User: The target is the chemotaxis protein CheY.

Target sequence: MAAKILICDDSMLVRKKLRDILEQWDCEVFEAKNGLEGVDFYQVHKPETVLMDIVMPELDGLESLKRIKEYDPNARVIMLSSSGTSAKLIEALKCGAADFIQKPYTKEQIAKAIGR

Starting binder sequence: SEAARNRRVRVSATVRNRRGRLFRITTIVLPRQVENGDDLLLFFFAALKEANEADPSLGIRIRELLQDEDFYRQFSAAARRIAAKIRALQ

Co-folded model of the target and the binder:
């Protein structure tokens, strides 16, 4: 059965790039454009893995991670990093993020993160 | 020279957890990738994660290490010192 992957990133270009990569595998992809949608869509779709950007409007990735882990302590959330976010990324790891990927994203990094 | 600044630099830290276990962490960075200690700390955590994936018998769990106050204090202090040395090369 297709793995359910949730992408949380406010950049449509980033979401398209990640979707294009994920569609090379048998993945069912859901997209959230901000942290609040990310929390809601996690509860609705119960994805196997979340790719979570740190910087987002409405609710940032760190706060979204915390709410998701409160709902499901076993949630597998992979943080997406950009320059200047190392301190927040370290805090996300302390809060239970499973992994992180630094830009620029490669197919190999994404494959490893989702167990492919 | 610019070539020297673009050379990969091998950096290592040795840190002891609260139970006395010694961790030797090595990673390779380009000086321009390290603006501060947090950048380097992240590279070190990535290296620890990779080491455990390659050999799970090491029993390295990143969250447990992050919650160990003695480990984290020593590790972040080492990362800051090494990052300062790397910045001096630029």
């Amino acid at each position: 059965m297709a793995a359910k992957i949730l992408i949380c990133d406010d950049s449509m270009l980033v979401r398209k790039k990640l979707r294009d990569i994920l569609e090379q595998w048998d993945c069912e992809v859901f997209e959230a454009k901000n942290g609040l949608e990310g929390v809601d869509f996690y509860q609705v779709h119960k994805p196997e893995t979340v790719l979570m950007d740190i910087v987002m409007p409405e609710l940032d990735g760190l706060e979204s991670l915390k709410r998701i882990k409160e709902y499901d302590p076993n949630a597998r959330v992979i943080m997406l990093s950009s320059s200047g976010t190392s301190a927040k990324l370290i805090e996300a790891l302390k809060c239970g993020a499973a992994d992180f990927i630094q830009k620029p994203y490669t197919k190999e990094q994404i494959a490893k993160a989702i167990g492919r | 020279s610019e070539a020297a600044r673009n050379r990969r630099v091998r950096v290592s830290a040795t840190v002891r957890n609260r139970r006395g276990r010694l961790f030797r962490i090595t990673t390779i960075v380009l000086p321009r990738q390290v603006e501060n200690g947090d950048d380097l700390l992240l590279f070190f955590f990535a290296a620890l994660k990779e080491a455990n994936e390659a050999d799970p018998s090491l029993g390295i769990r990143i969250r447990e290490l992050l919650q160990d106050e003695d480990f984290y204090r020593q590790f972040s202090a080492a990362a800051r010192r090494i990052a300062a040395k790397i910045r001096a090369l630029q």

Expert: Every structure and every effect on binding described here is computed, not measured.

User: Is Asp38Ile/Arg63Glu/Gln67Arg an upgrade on the starting binder?

Expert: No, it is predicted to be a large downgrade, so the starting design stays. There, binder Asp38 rests against target Ser86, Ala87 and Ile90, binder Arg63 meets target Gly96, and binder Gln67 has no steady partner. The variant cannot be placed reliably on CheY, so its contacts offer no explanation.

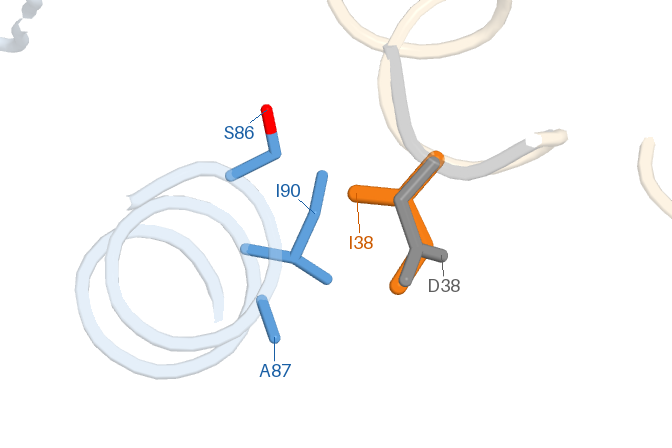
Asp38Ile beside target Ser86, Ala87 and Ile90, with the old side chain in gray, the new one in orange and target residues in blue. Each close-up shows one of several predicted models, with close polar atoms joined by dashes; the text goes by what most predictions agree on, which may be fewer bonds.

User: Would the Leu41Thr/Lys49Gly/Tyr72Glu variant bind better or worse than the starting design?

Expert: Neither; predicted binding is about the same, and the edits are not kept. Binder Thr41 touches target Ile90 as leucine does. Glycine at binder position 49 gives up a salt bridge to target Asp99, while binder Glu72 replaces packing against target Lys94 with a salt bridge to it. The loss and gain may offset each other.

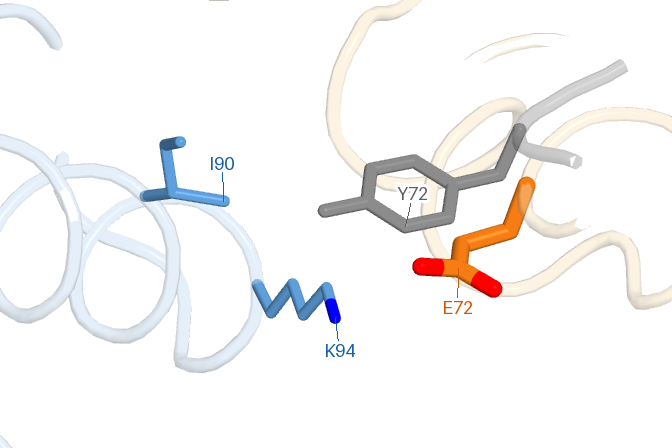
Tyr72Glu with target Ile90 and Lys94.

User: Is binding worse or better with Asp38Leu/Leu42Tyr/Phe43Asn?

Expert: Worse, by prediction, so the starting design remains. Before the edits, binder Leu42 lies against target Ser86, Leu89 and Phe100, and binder Phe43 only grazes target Gln102. Tyrosine might be too bulky at 42, but with three edits and no trustworthy model of the complex, that is a guess.

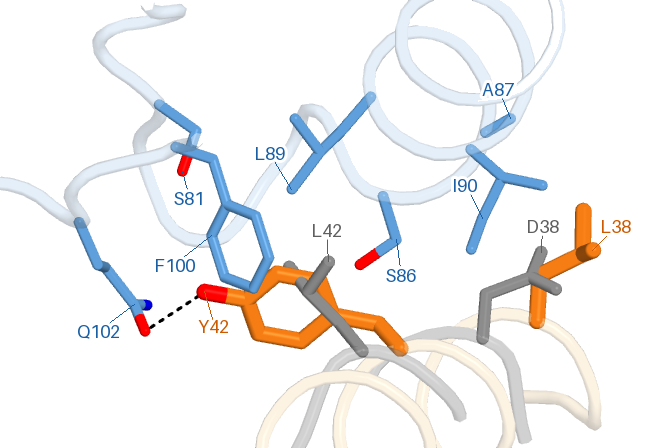
Leu42Tyr and Asp38Leu near target Ser86, Ala87, Leu89, Ile90 and Phe100.

User: Hypothetically, would Leu42Val make this binder worse or better at binding CheY?

Expert: Far better in the prediction, making this the best design so far. In the binder's second helix, Val42 keeps leucine's contacts with target Ser86 and Leu89 and exchanges Phe100 for Ile90 and Gln102. Binder Lys49 also gains a hydrogen bond to the backbone of target Phe100. The shorter hydrophobic side chain probably lets the helix settle more snugly.

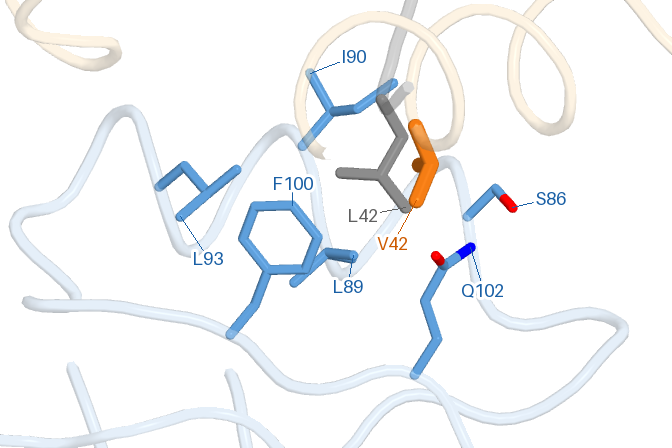
Leu42Val among target Ser86, Leu89, Ile90, Leu93, Phe100 and Gln102.

User: Is Asp38Tyr/Phe45Trp/Ala46Ile an upgrade on that?

Expert: No, it is a large predicted downgrade and is dropped. All three positions keep their partners, and binder Trp45 adds target Leu93. However, the new hydrogen bond from binder Lys49 disappears, binder Val42 loses target Gln102, and binder Leu66 loses target Leu93. Together, three larger side chains may prop the surfaces apart.

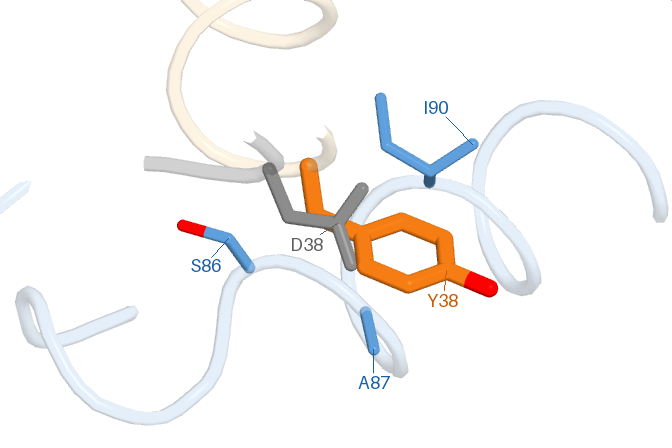
Asp38Tyr with target Ser86, Ala87 and Ile90.

User: Would Asp38Ser/Asp39Met/Phe43Pro bind better or worse than the best design so far?

Expert: Far worse, as modelled, so the Val42 design stands. No dependable bound arrangement emerges. Methionine cannot reproduce the hydrogen bond from binder Asp39 to target Ser86, and proline may distort the second helix, but the trial isolates neither effect.

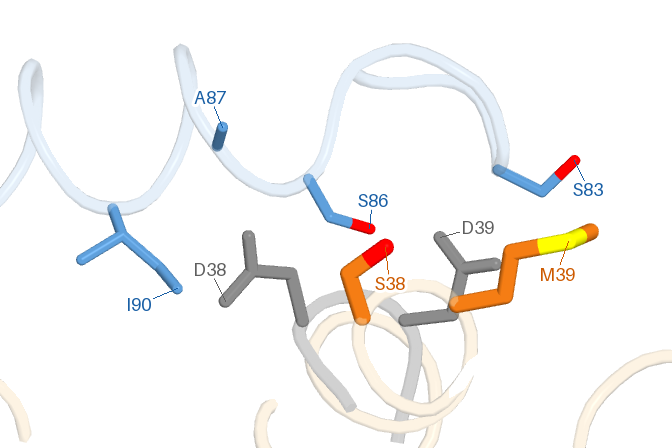
Asp38Ser and Asp39Met near target Ser83, Ser86, Ala87 and Ile90.

User: Is binding worse or better with Val42Leu/Leu48Ile/Tyr72Val?

Expert: It is expected to be far worse, and none of the edits is kept. Leucine at 42 loses target Gln102, and valine at 72, in the fourth helix, loses tyrosine's contacts with target Ile90 and Lys94. Binder position 48 has no steady partner either way. Target Phe100 gains packing from binder Lys49 but loses it from binder Ala46. The return to leucine is a likely contributor, given the earlier single edit.

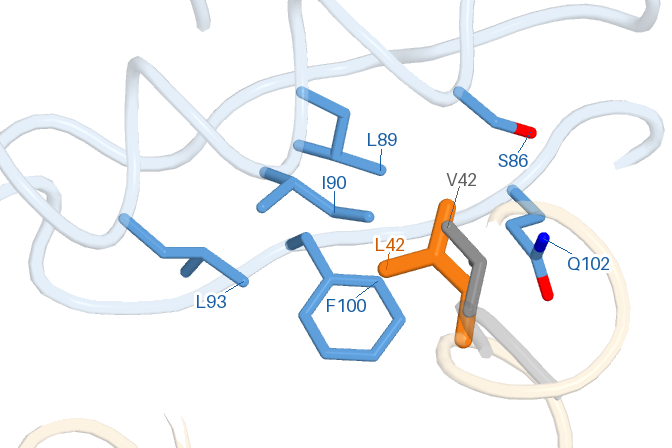
Val42Leu among target Ser86, Leu89, Ile90, Phe100 and Gln102.

User: Hypothetically, would Asp38Asn/Asp39Glu/Arg63Gly make it a worse binder or a better one?

Expert: Far worse, by computation, so these edits are set aside. Binder Asn38 retains target Ile90 but loses Ser86 and Ala87, while binder Glu39 still hydrogen-bonds to target Ser86. Binder Gly63 leaves target Gly96 and only skims Leu93. Thinner packing at two separate places may account for the drop.

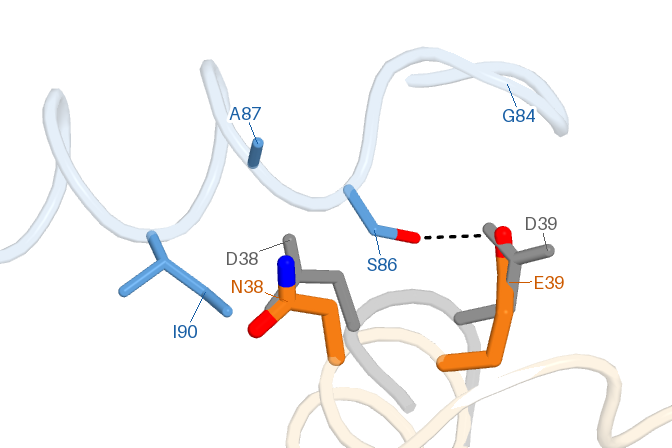
Asp38Asn and Asp39Glu with target Gly84, Ser86, Ala87 and Ile90.

User: Is Ala46Gln/Ile62Leu/Arg63Gln an upgrade?

Expert: Yes, a predicted upgrade, and all three edits join Val42 in the best design so far. In the third helix, binder Gln63 trades contact with target Gly96 for a hydrogen bond to the backbone of target Ala97. Binder Leu62 brushes target Phe100 instead of Leu93. Binder Gln46 lightly touches target Phe100 and Gln102, where alanine sits against Phe100.

Elsewhere, binder Phe45 gains target Ile90 and Leu93, and binder Lys49 gains packing against target Phe100. The benefit may come from a general improvement in fit, and no one edit can be credited.

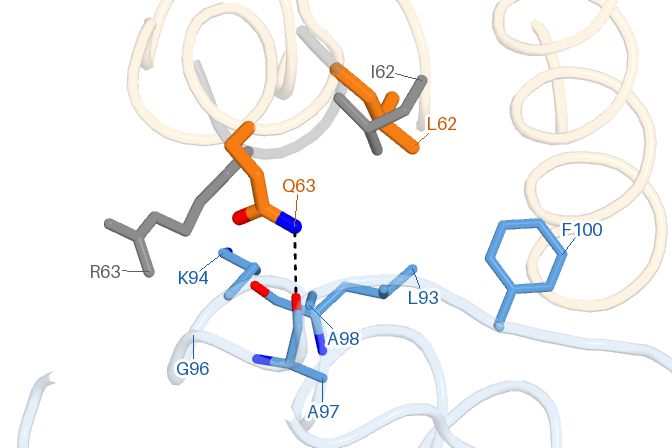
Arg63Gln and Ile62Leu near target Leu93, Gly96, Ala97 and Phe100.

User: Would Thr27Leu/Val42Leu/Ala79Ile bind better or worse than that design?

Expert: Worse, according to the prediction, so the edits are dropped. Binder positions 27, in a strand, and 79, in the fourth helix, make no stable target contact before or after. Binder Leu42 lacks valine's contacts with target Phe100 and Gln102, and binder Phe45 loses target Ile90. This again suggests that leucine fits less well, though the other edits could affect the fold.

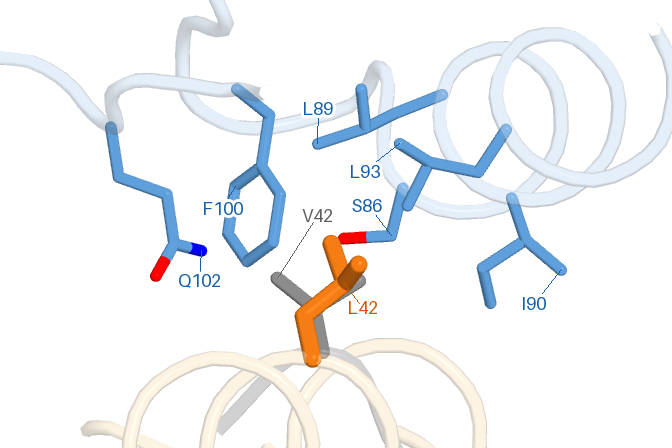
Val42Leu with target Ser86, Leu89, Ile90, Phe100 and Gln102.

User: Is binding worse or better with Asp39Asn alone?

Expert: Predicted binding is worse, so binder Asp39 stays. Aspartate hydrogen-bonds to target Ser86, whereas asparagine only grazes target Ser83 and Ser86. Binder Phe45 also loses target Ile90. Since the two side chains are similar in size, the charged carboxylate is probably the better partner for this serine.

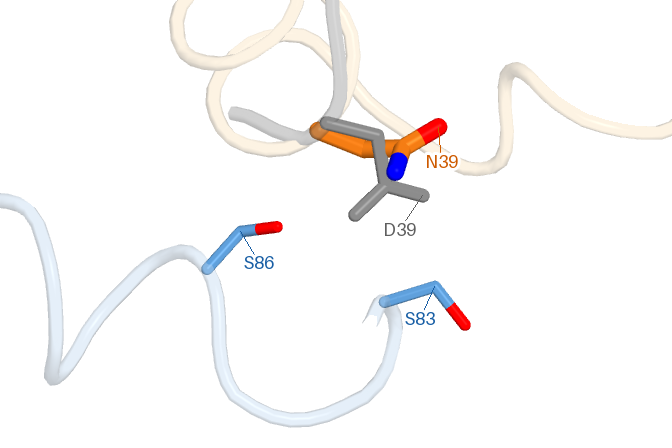
Asp39Asn beside target Ser83 and Ser86.

User: Hypothetically, would Asp38Gly/Gln46Asp/Glu53Asp weaken binding or strengthen it?

Expert: It is expected to weaken it, and the edits are not carried forward. Binder Gly38 keeps only faint contact with target Ser86 and Ile90. Binder Asp46 firms up contact with target Phe100 and hydrogen-bonds to Gln102, binder Asp53 preserves the salt bridge to target Lys112, and binder Asp39 adds a backbone hydrogen bond with target Ser86. Glycine's lost packing and greater flexibility may outweigh those gains, and aspartate also tends to favor helices less than the residues it replaces.

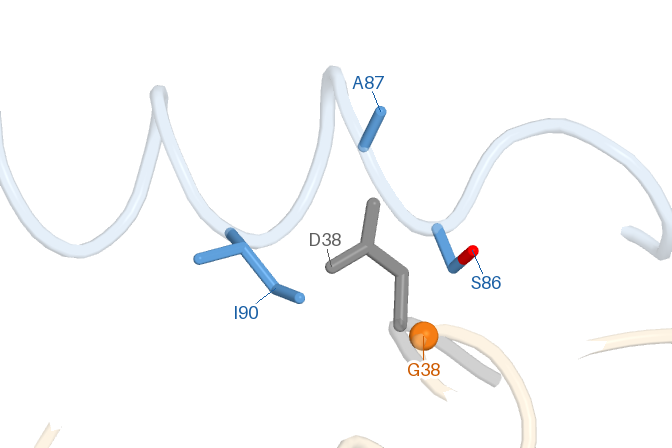
Asp38Gly with target Ser86, Ala87 and Ile90.

User: Is Asp38Pro/Val42Leu/Gln46Met an upgrade?

Expert: No, the prediction is a large downgrade, leaving the best design so far unchanged. The edits replace binder Asp38 and Val42, which both lie against target Ser86 and Ile90, along with the binder's lightly engaged Gln46. The new complex is too uncertain to read contacts from, although leucine at 42 is a suspect from earlier trials.

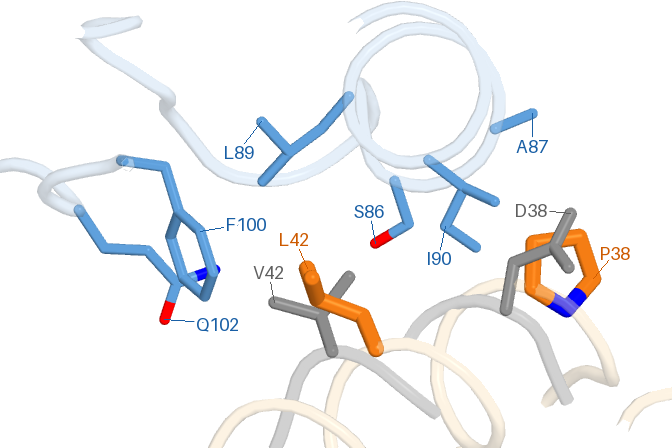
Val42Leu and Asp38Pro near target Ser86, Ala87, Leu89, Ile90, Phe100 and Gln102.

User: Would the Leu41Met variant bind better or worse than the best design so far?

Expert: Neither; modelled binding is about the same, so the edit is not adopted in this trial. Both side chains rest on target Ile90, which seems to accept either of these similarly sized hydrophobic partners.

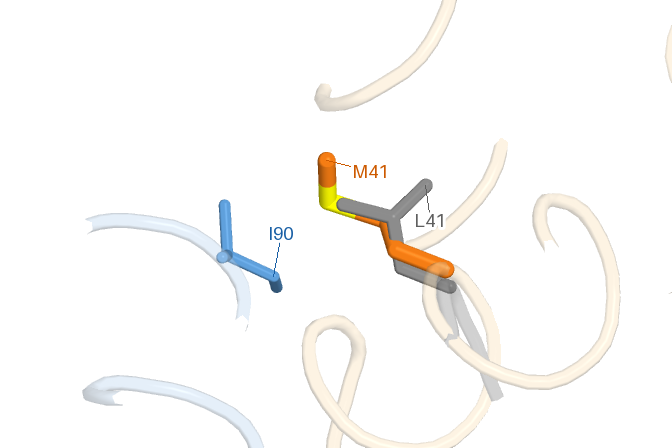
Leu41Met beside target Ile90.

User: Is binding worse or better with Leu41Met/Phe45Leu/Gln63Arg?

Expert: Better, as predicted, and this becomes the best design so far. Binder Met41 keeps target Ile90, binder Leu45 keeps target Phe100 but loses Ile90 and Leu93, and binder Arg63 returns to target Gly96, giving up the hydrogen bond to Ala97. Packing is also lost between binder Lys49 and target Phe100, and between binder Tyr72 and target Ile90.

These contacts do not explain the gain. Leu41Met alone changes little, which points toward the other two edits or the combination.

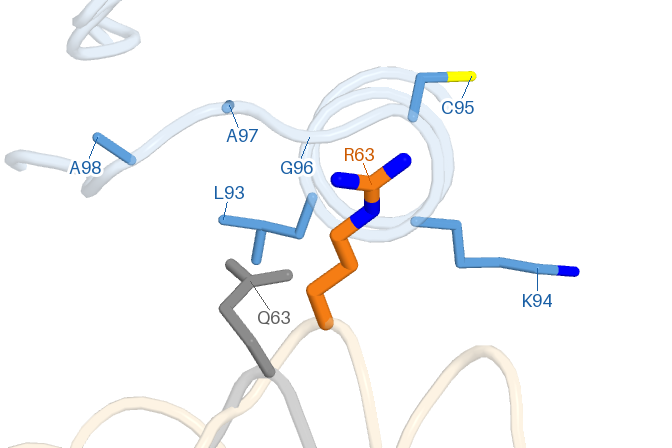
Gln63Arg near target Leu93, Lys94, Gly96 and Ala97.

User: Hypothetically, would Asp38Ser make this binder worse or better?

Expert: Neither better nor worse in the prediction, so binder Asp38 stays. Serine holds on to target Ser86 and Ala87 and loses Ile90, suggesting that a small polar residue suffices here. It also hints that the earlier Asp38Ser/Asp39Met/Phe43Pro result owes more to its other two edits, although the surrounding design differs.

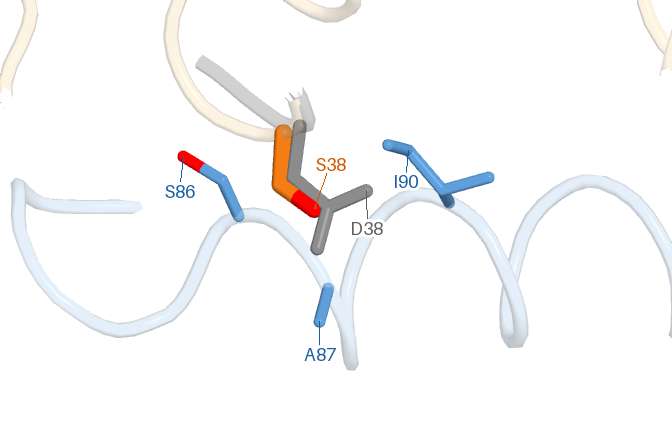
Asp38Ser with target Ser86, Ala87 and Ile90.

User: Which design is best overall?

Expert: The one carrying Leu41Met/Leu42Val/Phe45Leu/Ala46Gln/Ile62Leu, with binder position 63 back at its original arginine. It is predicted to bind far better than the start, and its interface is modelled with confidence.

Final binder sequence: SEAARNRRVRVSATVRNRRGRLFRITTIVLPRQVENGDDLMVFFLQALKEANEADPSLGIRLRELLQDEDFYRQFSAAARRIAAKIRALQ

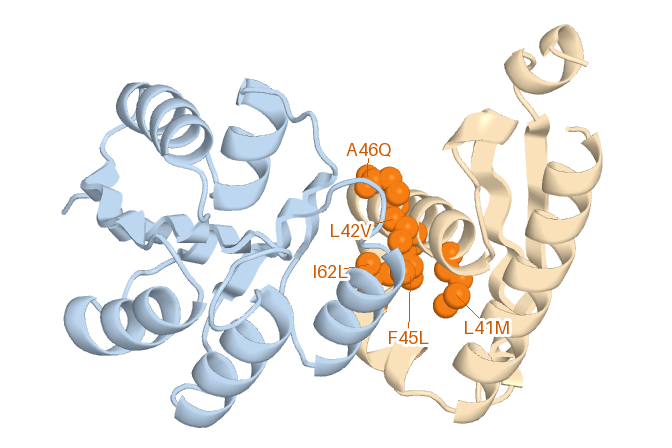
The whole final complex, with the target in pale blue, the binder in pale orange and side chains that differ from the start as orange spheres.

User: What does this target want from a binder?

Expert: The predictions favor a helix that lays modestly sized hydrophobic side chains against target Leu89, Ile90 and Phe100. The clearest preference is valine over leucine at binder position 42. Leucine or methionine serves at 41. Binder Leu45, Gln46 and Leu62 gather around target Phe100, though each is supported only in combination with other edits.

Around that patch, they favor aspartate over asparagine at binder position 39, to hydrogen-bond with target Ser86, and accept aspartate or serine at 38. In the best design, binder Lys49 pairs with target Asp99 and the backbone of Phe100, and binder Glu53 with target Lys112. The third helix adds binder Arg63 against target Gly96, binder Leu66 against target Leu93 and Lys94, and a hydrogen bond from binder Gln67 to the backbone of target Lys94. None of these contacts from position 49 onward is tested by a single edit.

Beyond leucine at 42 and asparagine at 39, the predictions argue more tentatively against bulky residues or glycine at 38, proline in the second helix, and enlarging several interface side chains at once, all of which appear only in combinations that rank lower.